# Stepwise swaps in a nanobody against a sugar phosphotransferase

The target is protein-N(Pi)-phosphohistidine--sugar phosphotransferase from Maritalea.

Target sequence: MEIAQILASKAIVPCAKVTCKRQLLQLAAERASEVVGLDAHQIFETLKEREQLGSTGLGDGIAIPHGKLKGLDGVHCILIRLEHGIEFEAVDDKPVDLAFVLLAPQGSGADHLKALSRIARLTRTPGLMERLRKMQSAEDIHEFLTREAEETNAA

Starting nanobody, numbered sequentially along the chain: QVQLQESGGGLVQAGGSLRLSCTASGRTQPFLGMGWFRQAPGKEREFVATVYLLLVSPDYADSVKGRFTISRDNAKNTVYLQMNSLKPEDTAVYYCAAGDDYEGYSEEDYDYWGQGTQVTVSS

The two are predicted to dock like this:
Amino acid sequence: MEIAQILASKAIVPCAKVTCKRQLLQLAAERASEVVGLDAHQIFETLKEREQLGSTGLGDGIAIPHGKLKGLDGVHCILIRLEHGIEFEAVDDKPVDLAFVLLAPQGSGADHLKALSRIARLTRTPGLMERLRKMQSAEDIHEFLTREAEETNAA
Amino acid sequence: QVQLQESGGGLVQAGGSLRLSCTASGRTQPFLGMGWFRQAPGKEREFVATVYLLLVSPDYADSVKGRFTISRDNAKNTVYLQMNSLKPEDTAVYYCAAGDDYEGYSEEDYDYWGQGTQVTVSS
Repeated sequence: MEIAQILASKAIVPCAKVTCKRQLLQLAAERASEVVGLDAHQIFETLKEREQLGSTGLGDGIAIPHGKLKGLDGVHCILIRLEHGIEFEAVDDKPVDLAFVLLAPQGSGADHLKALSRIARLTRTPGLMERLRKMQSAEDIHEFLTREAEETNAA
Repeated sequence: QVQLQESGGGLVQAGGSLRLSCTASGRTQPFLGMGWFRQAPGKEREFVATVYLLLVSPDYADSVKGRFTISRDNAKNTVYLQMNSLKPEDTAVYYCAAGDDYEGYSEEDYDYWGQGTQVTVSS
């Protein structure tokens, strides 16, 4: 499962101003609601409940907030790049400025896990996220991720 | 270079307990999955338990559910296996495994392996 299959250009927020984890999850839920047509409050509660069990901040400014939803038609990713990093309780205690928010249908099983694995491997590819941080628009970011995912598909 | 080192194995009476630990060196980033496999003499290596960085619940083989508990300390890059109510059939070499894949039931899902630690459960 490649990231281009689950991350539409409209699901990319290339420059967001939030000040805390809660605001980030709220923004993610609002954008996801626009993308998938489900209730934003439902999406937010799902992301919050998962995050309360332990931070999804992987280090190096990256987080992968995630959750499962009733009524979702497939796996979806929302990408949010922040203007300034926020405290996220990440494993390396560094602020998070990139969030790959992953939403999956109830009972999706293997597809959900494959998407998490693929995103995590992509974000740990040397130099890749630093190049992403230099992109200007959602469309540029989307094209970049599509091309880089194909070039690093062995990962 | 990533290396995994198990410890905590030994000889124990049936009904007893042991705690295994495994520390990864050569990498500071936490692995997405860390787990335990075991191999009894003359048998294939089998899945025991795995715990994931971004997932809440660990997974266990049916034969150890309720008796074994896996946990991890991400700051130390260490995974633990608490083994209670041990039985002679738990006798095996226990291997620590780590990787960046969320499907961790097969050996192919892990990139790194330890040398193994012997657990022997006597009657």

Every structure and outcome here is a computed prediction, not a measurement.

## Step 1

Q: The binder's L53, in CDR2, packs against target loop residue L58. Can you tell whether L to A at position 53 improves predicted affinity?

A: No, predicted affinity drops, and the starting design remains the current lead. The variant cannot be placed on the target with confidence. Alanine is probably too short to preserve the hydrophobic contact.

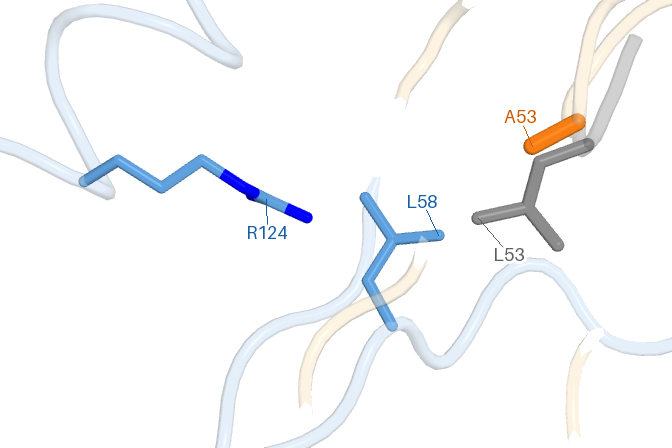
L to A at position 53 near target L58 and R124, with the old side chain gray, the new one orange and target residues blue. These views use one predicted model apiece and draw its polar contacts as dashes; some don't hold up in repeat predictions, and the text doesn't count them.

## Step 2

Q: In CDR3, Y102 rests on target helix residues L113, L116 and S117, with a backbone hydrogen bond to S117. Does Y to F at position 102 give better predicted affinity than the current lead has?

A: Yes, better predicted affinity, and the swap is kept. F102 makes the same contacts, and binder Q29 now leans on target R124. This largely hydrophobic patch may prefer a ring with no hydroxyl to bury.

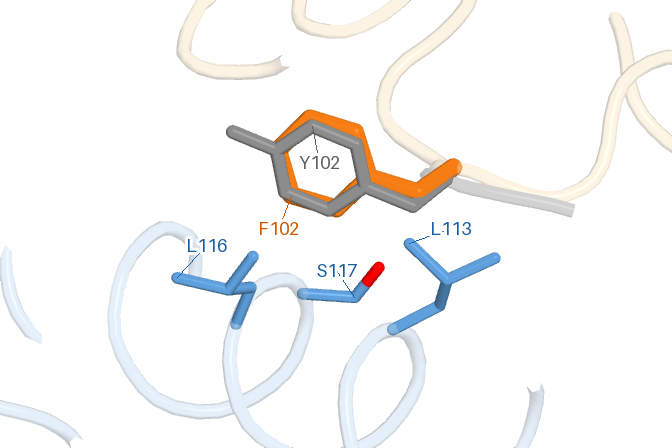
Y to F at position 102, with target L113, L116 and S117.

## Step 3

Q: P30 in CDR1 touches target V91, and its backbone bonds to R124. L54 in CDR2 sits against target T56, L58 and I64, with backbone hydrogen bonds to R50 and H66. With P to A at position 30 and L to Q at position 54, is the binder a weaker or stronger predicted partner?

A: Weaker, it appears, so both are dropped. A30 retains only its backbone bond. Q54 still bonds to target R50 but shifts onto S55 and V91, and binder V56 loses its contacts. Lost hydrophobic packing is a plausible cause, though either swap could be responsible.

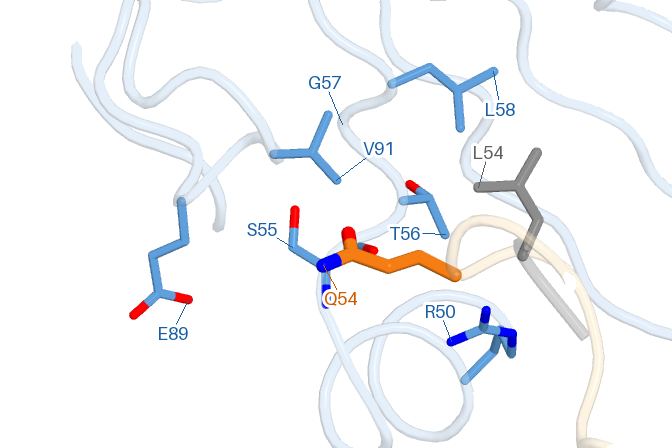
L to Q at position 54, with target residues including R50, S55, T56, L58 and V91.

## Step 4

Q: E103 in CDR3 only grazes target A110 and K114. Does E to I at position 103 make the modelled binder stickier?

A: No, less sticky in the prediction, and the current lead stays. I103 does pack against target K114, so the contacts do not explain the decline.

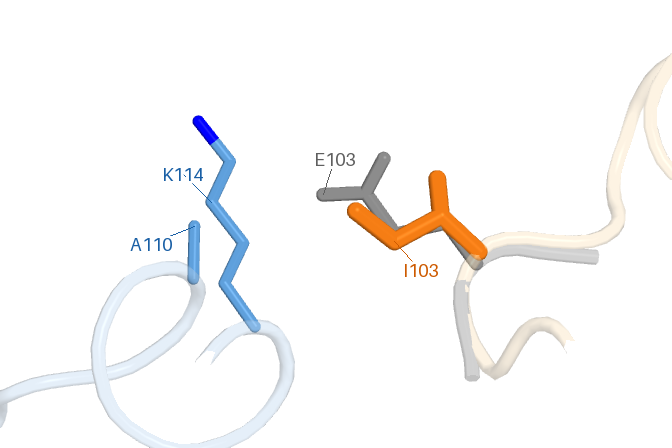
E to I at position 103, with target A110 and K114.

## Step 5

Q: The binder's F102 lies on target L113, L116 and S117. Would F to D at position 102 improve predicted affinity?

A: No, predicted affinity drops, and F102 stays. No reliable binding arrangement emerges. A short, charged side chain is probably a poor substitute for a ring against leucines.

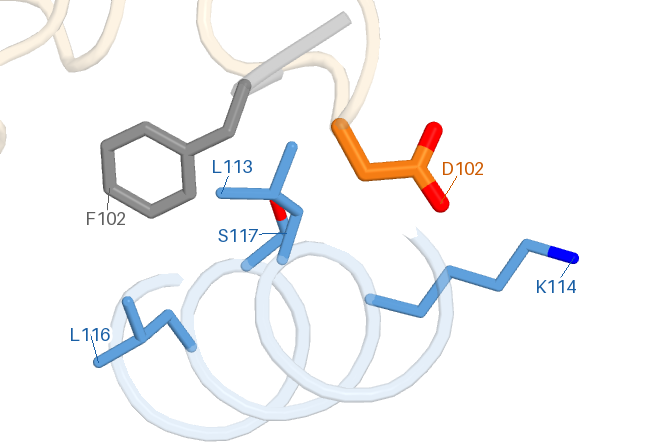
F to D at position 102, laid onto the earlier design's pose beside target L113, K114, L116 and S117.

## Step 6

Q: Q29 in CDR1 hydrogen-bonds to target D60 and leans on R124, while D101 in CDR3 forms a salt bridge with target R121. Do Q to L at position 29 and D to N at position 101 give better predicted affinity?

A: Yes, better predicted affinity, and both carry forward. L29 gives up the hydrogen bond but stays on R124, and N101 both packs against and hydrogen-bonds to R121. Binder Y52 and L55 gain contacts with target L113 and L116 respectively, while F102 loses some packing. Arginine's long carbon stem may welcome neutral neighbors, but neither swap can be credited alone.

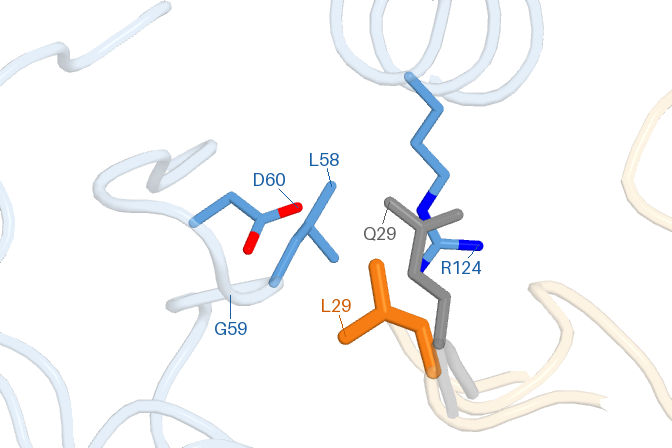
Q to L at position 29, with target L58, G59, D60 and R124.

## Step 7

Q: Binder L29 rests on target R124, and P30 touches V91 while its backbone bonds to R124. Do L to G at position 29 and P to V at position 30 make a weaker or stronger predicted partner?

A: Much weaker, it appears, and neither is kept. G29 makes no lasting contact, although V30 reproduces the proline's contacts. Removing a side chain and a rigid proline together may leave CDR1 too flexible.

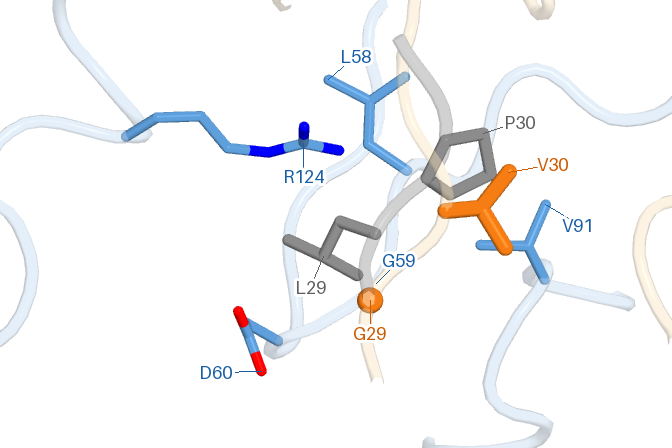
P to V at position 30 and L to G at position 29, with target L58, G59, D60, V91 and R124.

## Step 8

Q: Binder L54 now nestles among target T56, I64, H66 and L116, with backbone bonds to R50 and H66. Does L to I at position 54 make the modelled binder stickier?

A: Yes, stickier in the prediction, and this becomes the current lead. I54 packs against target T56, L58 and I64 and keeps the bond to R50, though not to H66. Binder L32 also reaches target R124, and framework residue N74 reaches V91. Isoleucine is the same size as leucine but branches nearer the backbone, a shape that may fit this loop better.

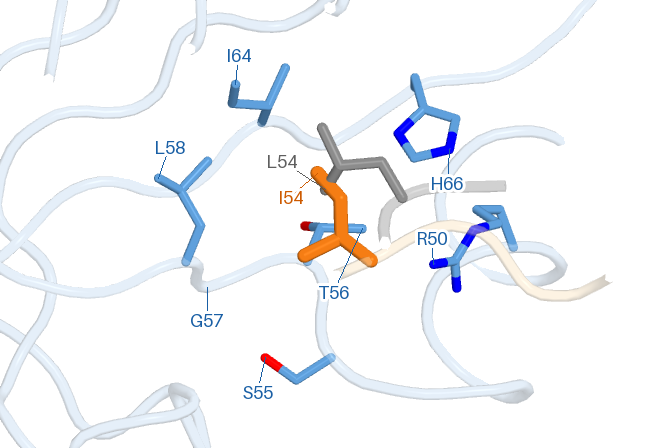
L to I at position 54, with target residues including R50, T56, L58, I64 and H66.

## Step 9

Q: The ring of binder P30 meets target V91, and its backbone bonds to R124. Can you tell whether P to E at position 30 improves predicted affinity?

A: No, predicted affinity drops sharply, so P30 stays. E30 keeps the backbone bond but leaves V91. CDR2 suffers too: binder L53 loses target L58, and I54 loses R50 and T56. A flexible, charged residue probably suits this hydrophobic spot poorly, and the proline may help position the loops.

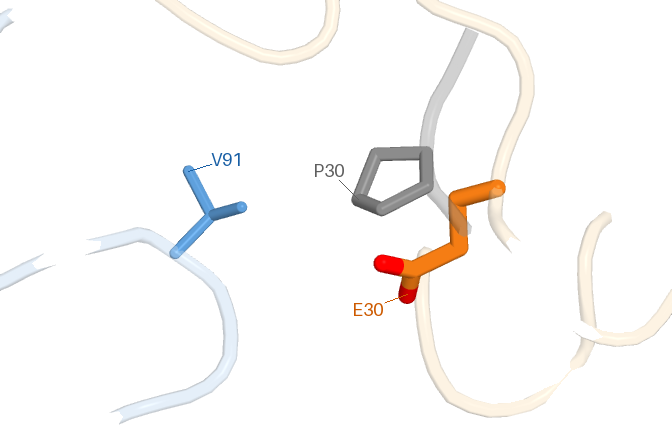
P to E at position 30, with target V91.

## Step 10

Q: Binder L53 spans target L58 and V91, and N101 now hydrogen-bonds to target S117. Do L to A at position 53 and N to D at position 101 give better predicted affinity than the current lead has?

A: No, poorer predicted affinity, and both are discarded. A53 merely brushes V91, while D101 keeps the S117 bond and regains a salt bridge with R121. Step 1 makes the alanine the likelier cause, and the salt bridge does not rescue the pair.

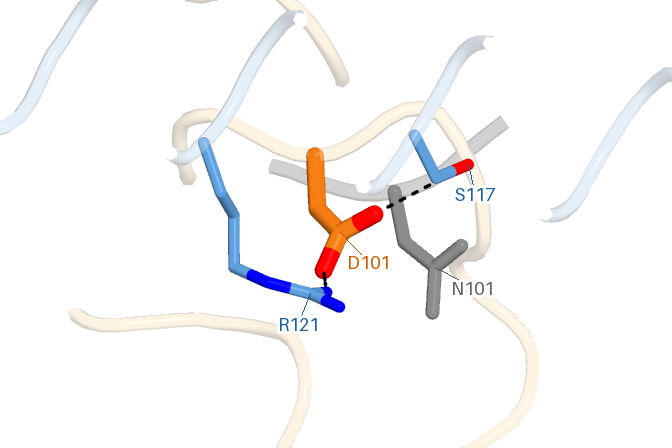
N to D at position 101, with target S117 and R121.

## Step 11

Q: E108 in CDR3 has no consistent contact with the target. Is the variant with E to S at position 108 a weaker or stronger predicted partner?

A: Apparently neither, and the current lead is unchanged. S108 also stays clear of the target, which probably explains the indifference, although binder N101 loses its bond to target S117.

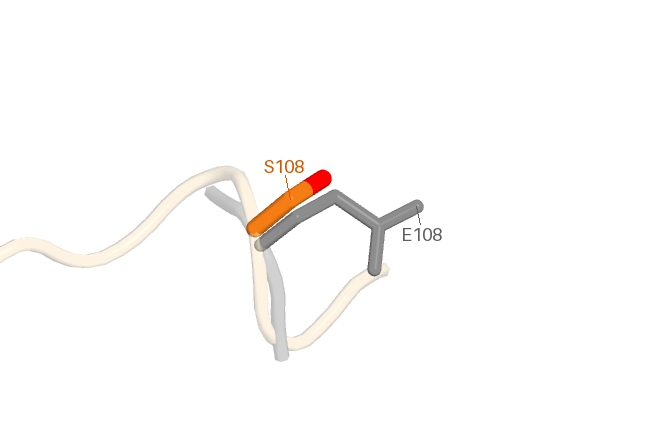
E to S at position 108, with no target residue close enough to be drawn.

## Step 12

Q: Binder F102 now covers target L116, S117 and A120, with its backbone bonded to S117. Does F to W at position 102 make the modelled binder stickier?

A: No, far less sticky in the prediction, so F102 remains. W102 touches the same residues, while binder E103 loses contact with target L113. The larger ring may crowd the helix, but the contacts alone do not explain so large a fall.

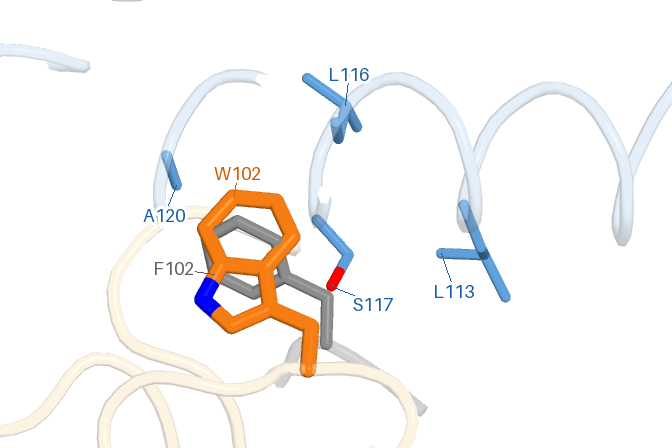
F to W at position 102, with target L113, L116, S117 and A120.

## Step 13

Q: Binder I54 fits against target T56, L58 and I64, and its backbone bonds to R50. Would I to V at position 54 improve predicted affinity?

A: No, predicted affinity drops, and I54 stays. V54 keeps the other contacts but no longer reaches I64, which binder F102 touches instead. Valine has the same branching with one carbon fewer, so length seems to matter as well as shape.

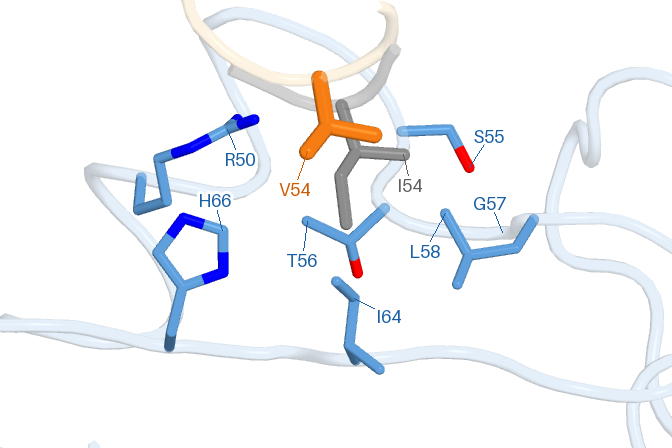
I to V at position 54, with target residues including R50, T56, L58 and I64.

## Step 14

Q: R27 in CDR1 sits near the like-charged target R124, and L55 in CDR2 skims target R50, H66, L113 and L116. Do R to K at position 27 and L to K at position 55 give better predicted affinity?

A: No, poorer predicted affinity, and neither carries forward. K27 has no steady contact, and K55 only skims L113. Binder L53 loses target L58, and V56 loses R50. A positive charge near target R50 and the leucines may unsettle CDR2, though the swaps are not tested separately.

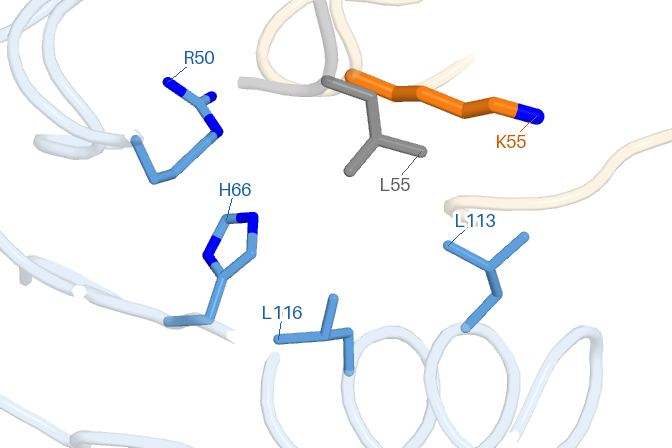
L to K at position 55, with target R50, H66, L113 and L116.

## Step 15

Q: L32 in CDR1 packs against target A120 and R124, and binder L53 against L58 and V91. Do L to F at position 32 and L to R at position 53 make a weaker or stronger predicted partner?

A: Much weaker, it appears, and both leucines stay. The variant has no dependable placement, so its contacts are unknown. Extra bulk against the helix, a charge against the hydrophobic loop residues, or both could be the cause.

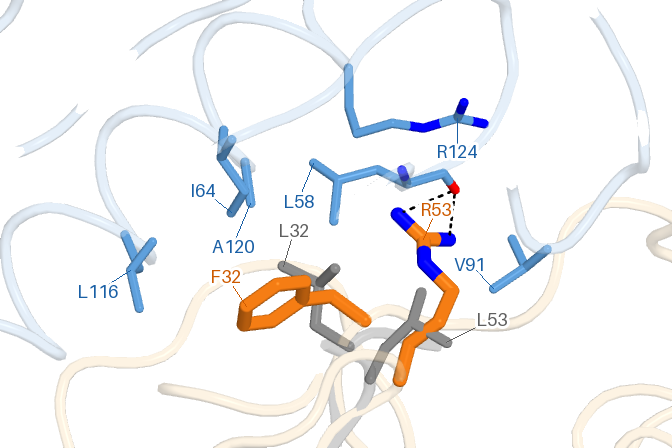
L to R at position 53 and L to F at position 32, with target L58, I64, V91, L116, A120 and R124.

## Step 16

Q: In CDR3, G99 makes no steady target contact, and E103 now rests on target L113. Do G to K at position 99 and E to I at position 103 make the modelled binder stickier?

A: Yes, stickier in the prediction, and both join the current lead. K99 stays off the target, while I103 packs against L113 and K114. The same isoleucine swap fares worse in step 4, where it does not reach L113. K99 may reshape the loop, or the intervening swaps may position it differently, so the credit cannot be assigned.

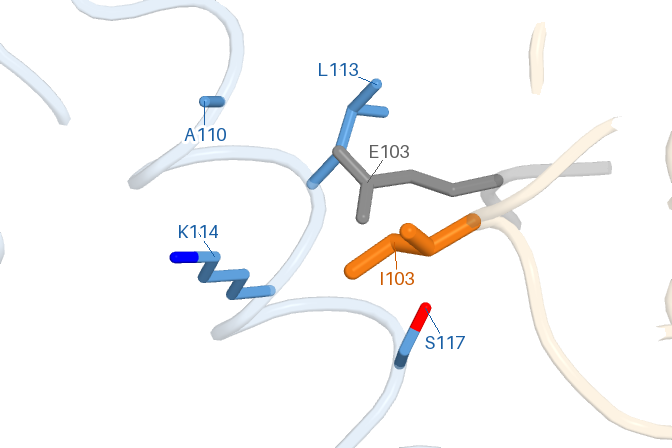
E to I at position 103, with target A110, L113, K114 and S117.

## Step 17

Q: Binder L29 now lies along target G59, D60 and R124, and L32 against A120 and R124. Can you tell whether L to F at position 29 and L to Y at position 32 improve predicted affinity?

A: No, predicted affinity drops sharply, and both are dropped. The complex cannot be modelled with confidence. The rings may be too bulky for the space around target R124. This echoes step 15, although position 32 is never changed alone.

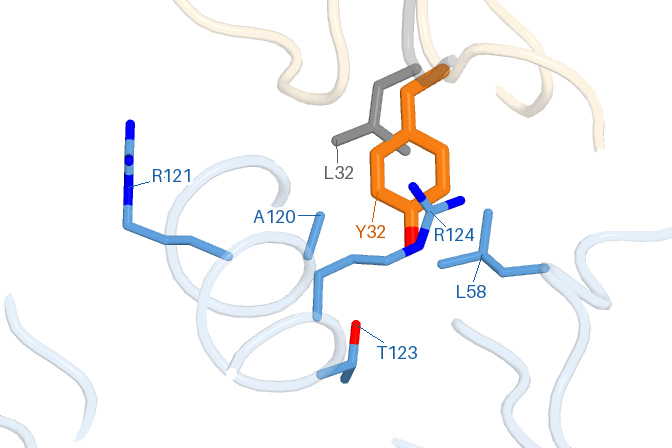
L to Y at position 32, with target L58, A120, R121, T123 and R124.

## The best design

The best design comes from step 16 and carries the new residues L29, I54, K99, N101, F102 and I103. It is predicted to bind far better than the start, with a confidently modelled interface.

Final sequence: QVQLQESGGGLVQAGGSLRLSCTASGRTLPFLGMGWFRQAPGKEREFVATVYLILVSPDYADSVKGRFTISRDNAKNTVYLQMNSLKPEDTAVYYCAAKDNFIGYSEEDYDYWGQGTQVTVSS

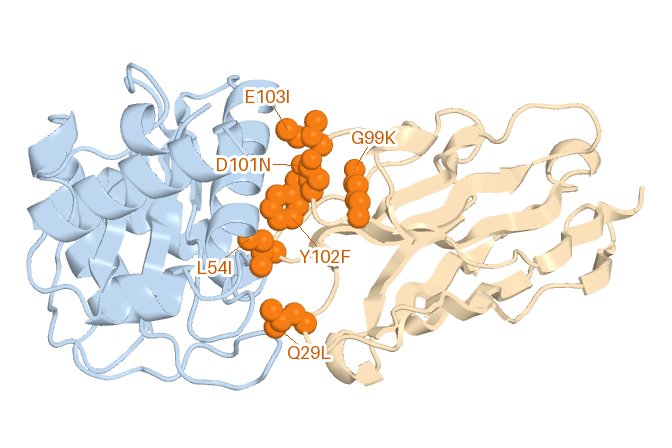
The final complex, with the target pale blue, the binder pale orange and side chains that differ from the start as orange spheres.

## What this target wants

The predictions favor closely fitted hydrophobic side chains on two target surfaces. On the loops bearing T56, L58, I64 and V91, they favor binder L53, I54 and P30. At position 54, isoleucine beats both leucine and valine.

On the helix running from target L113 to R124, they favor phenylalanine at binder position 102 over tyrosine, tryptophan or aspartate. Binder L29 and L32 pack against target R124, and I103 against L113 and K114, though their support comes from paired swaps and I103 depends on context.

Polar contacts complete the modelled interface. The backbones of binder I54, F102, D100 and P30 bond to target R50, S117, R121 and R124 respectively. Binder D100, never varied, also forms a salt bridge with target R124, and N101 hydrogen-bonds to S117. Binder position 108 tolerates serine.

The predictions argue against shortening binder positions 53 or 54, placing glutamate at 30 or changing the phenylalanine at 102. With less certainty, they also disfavor positive charges at 53 and 55, glycine at 29 and aromatic rings at 29 and 32.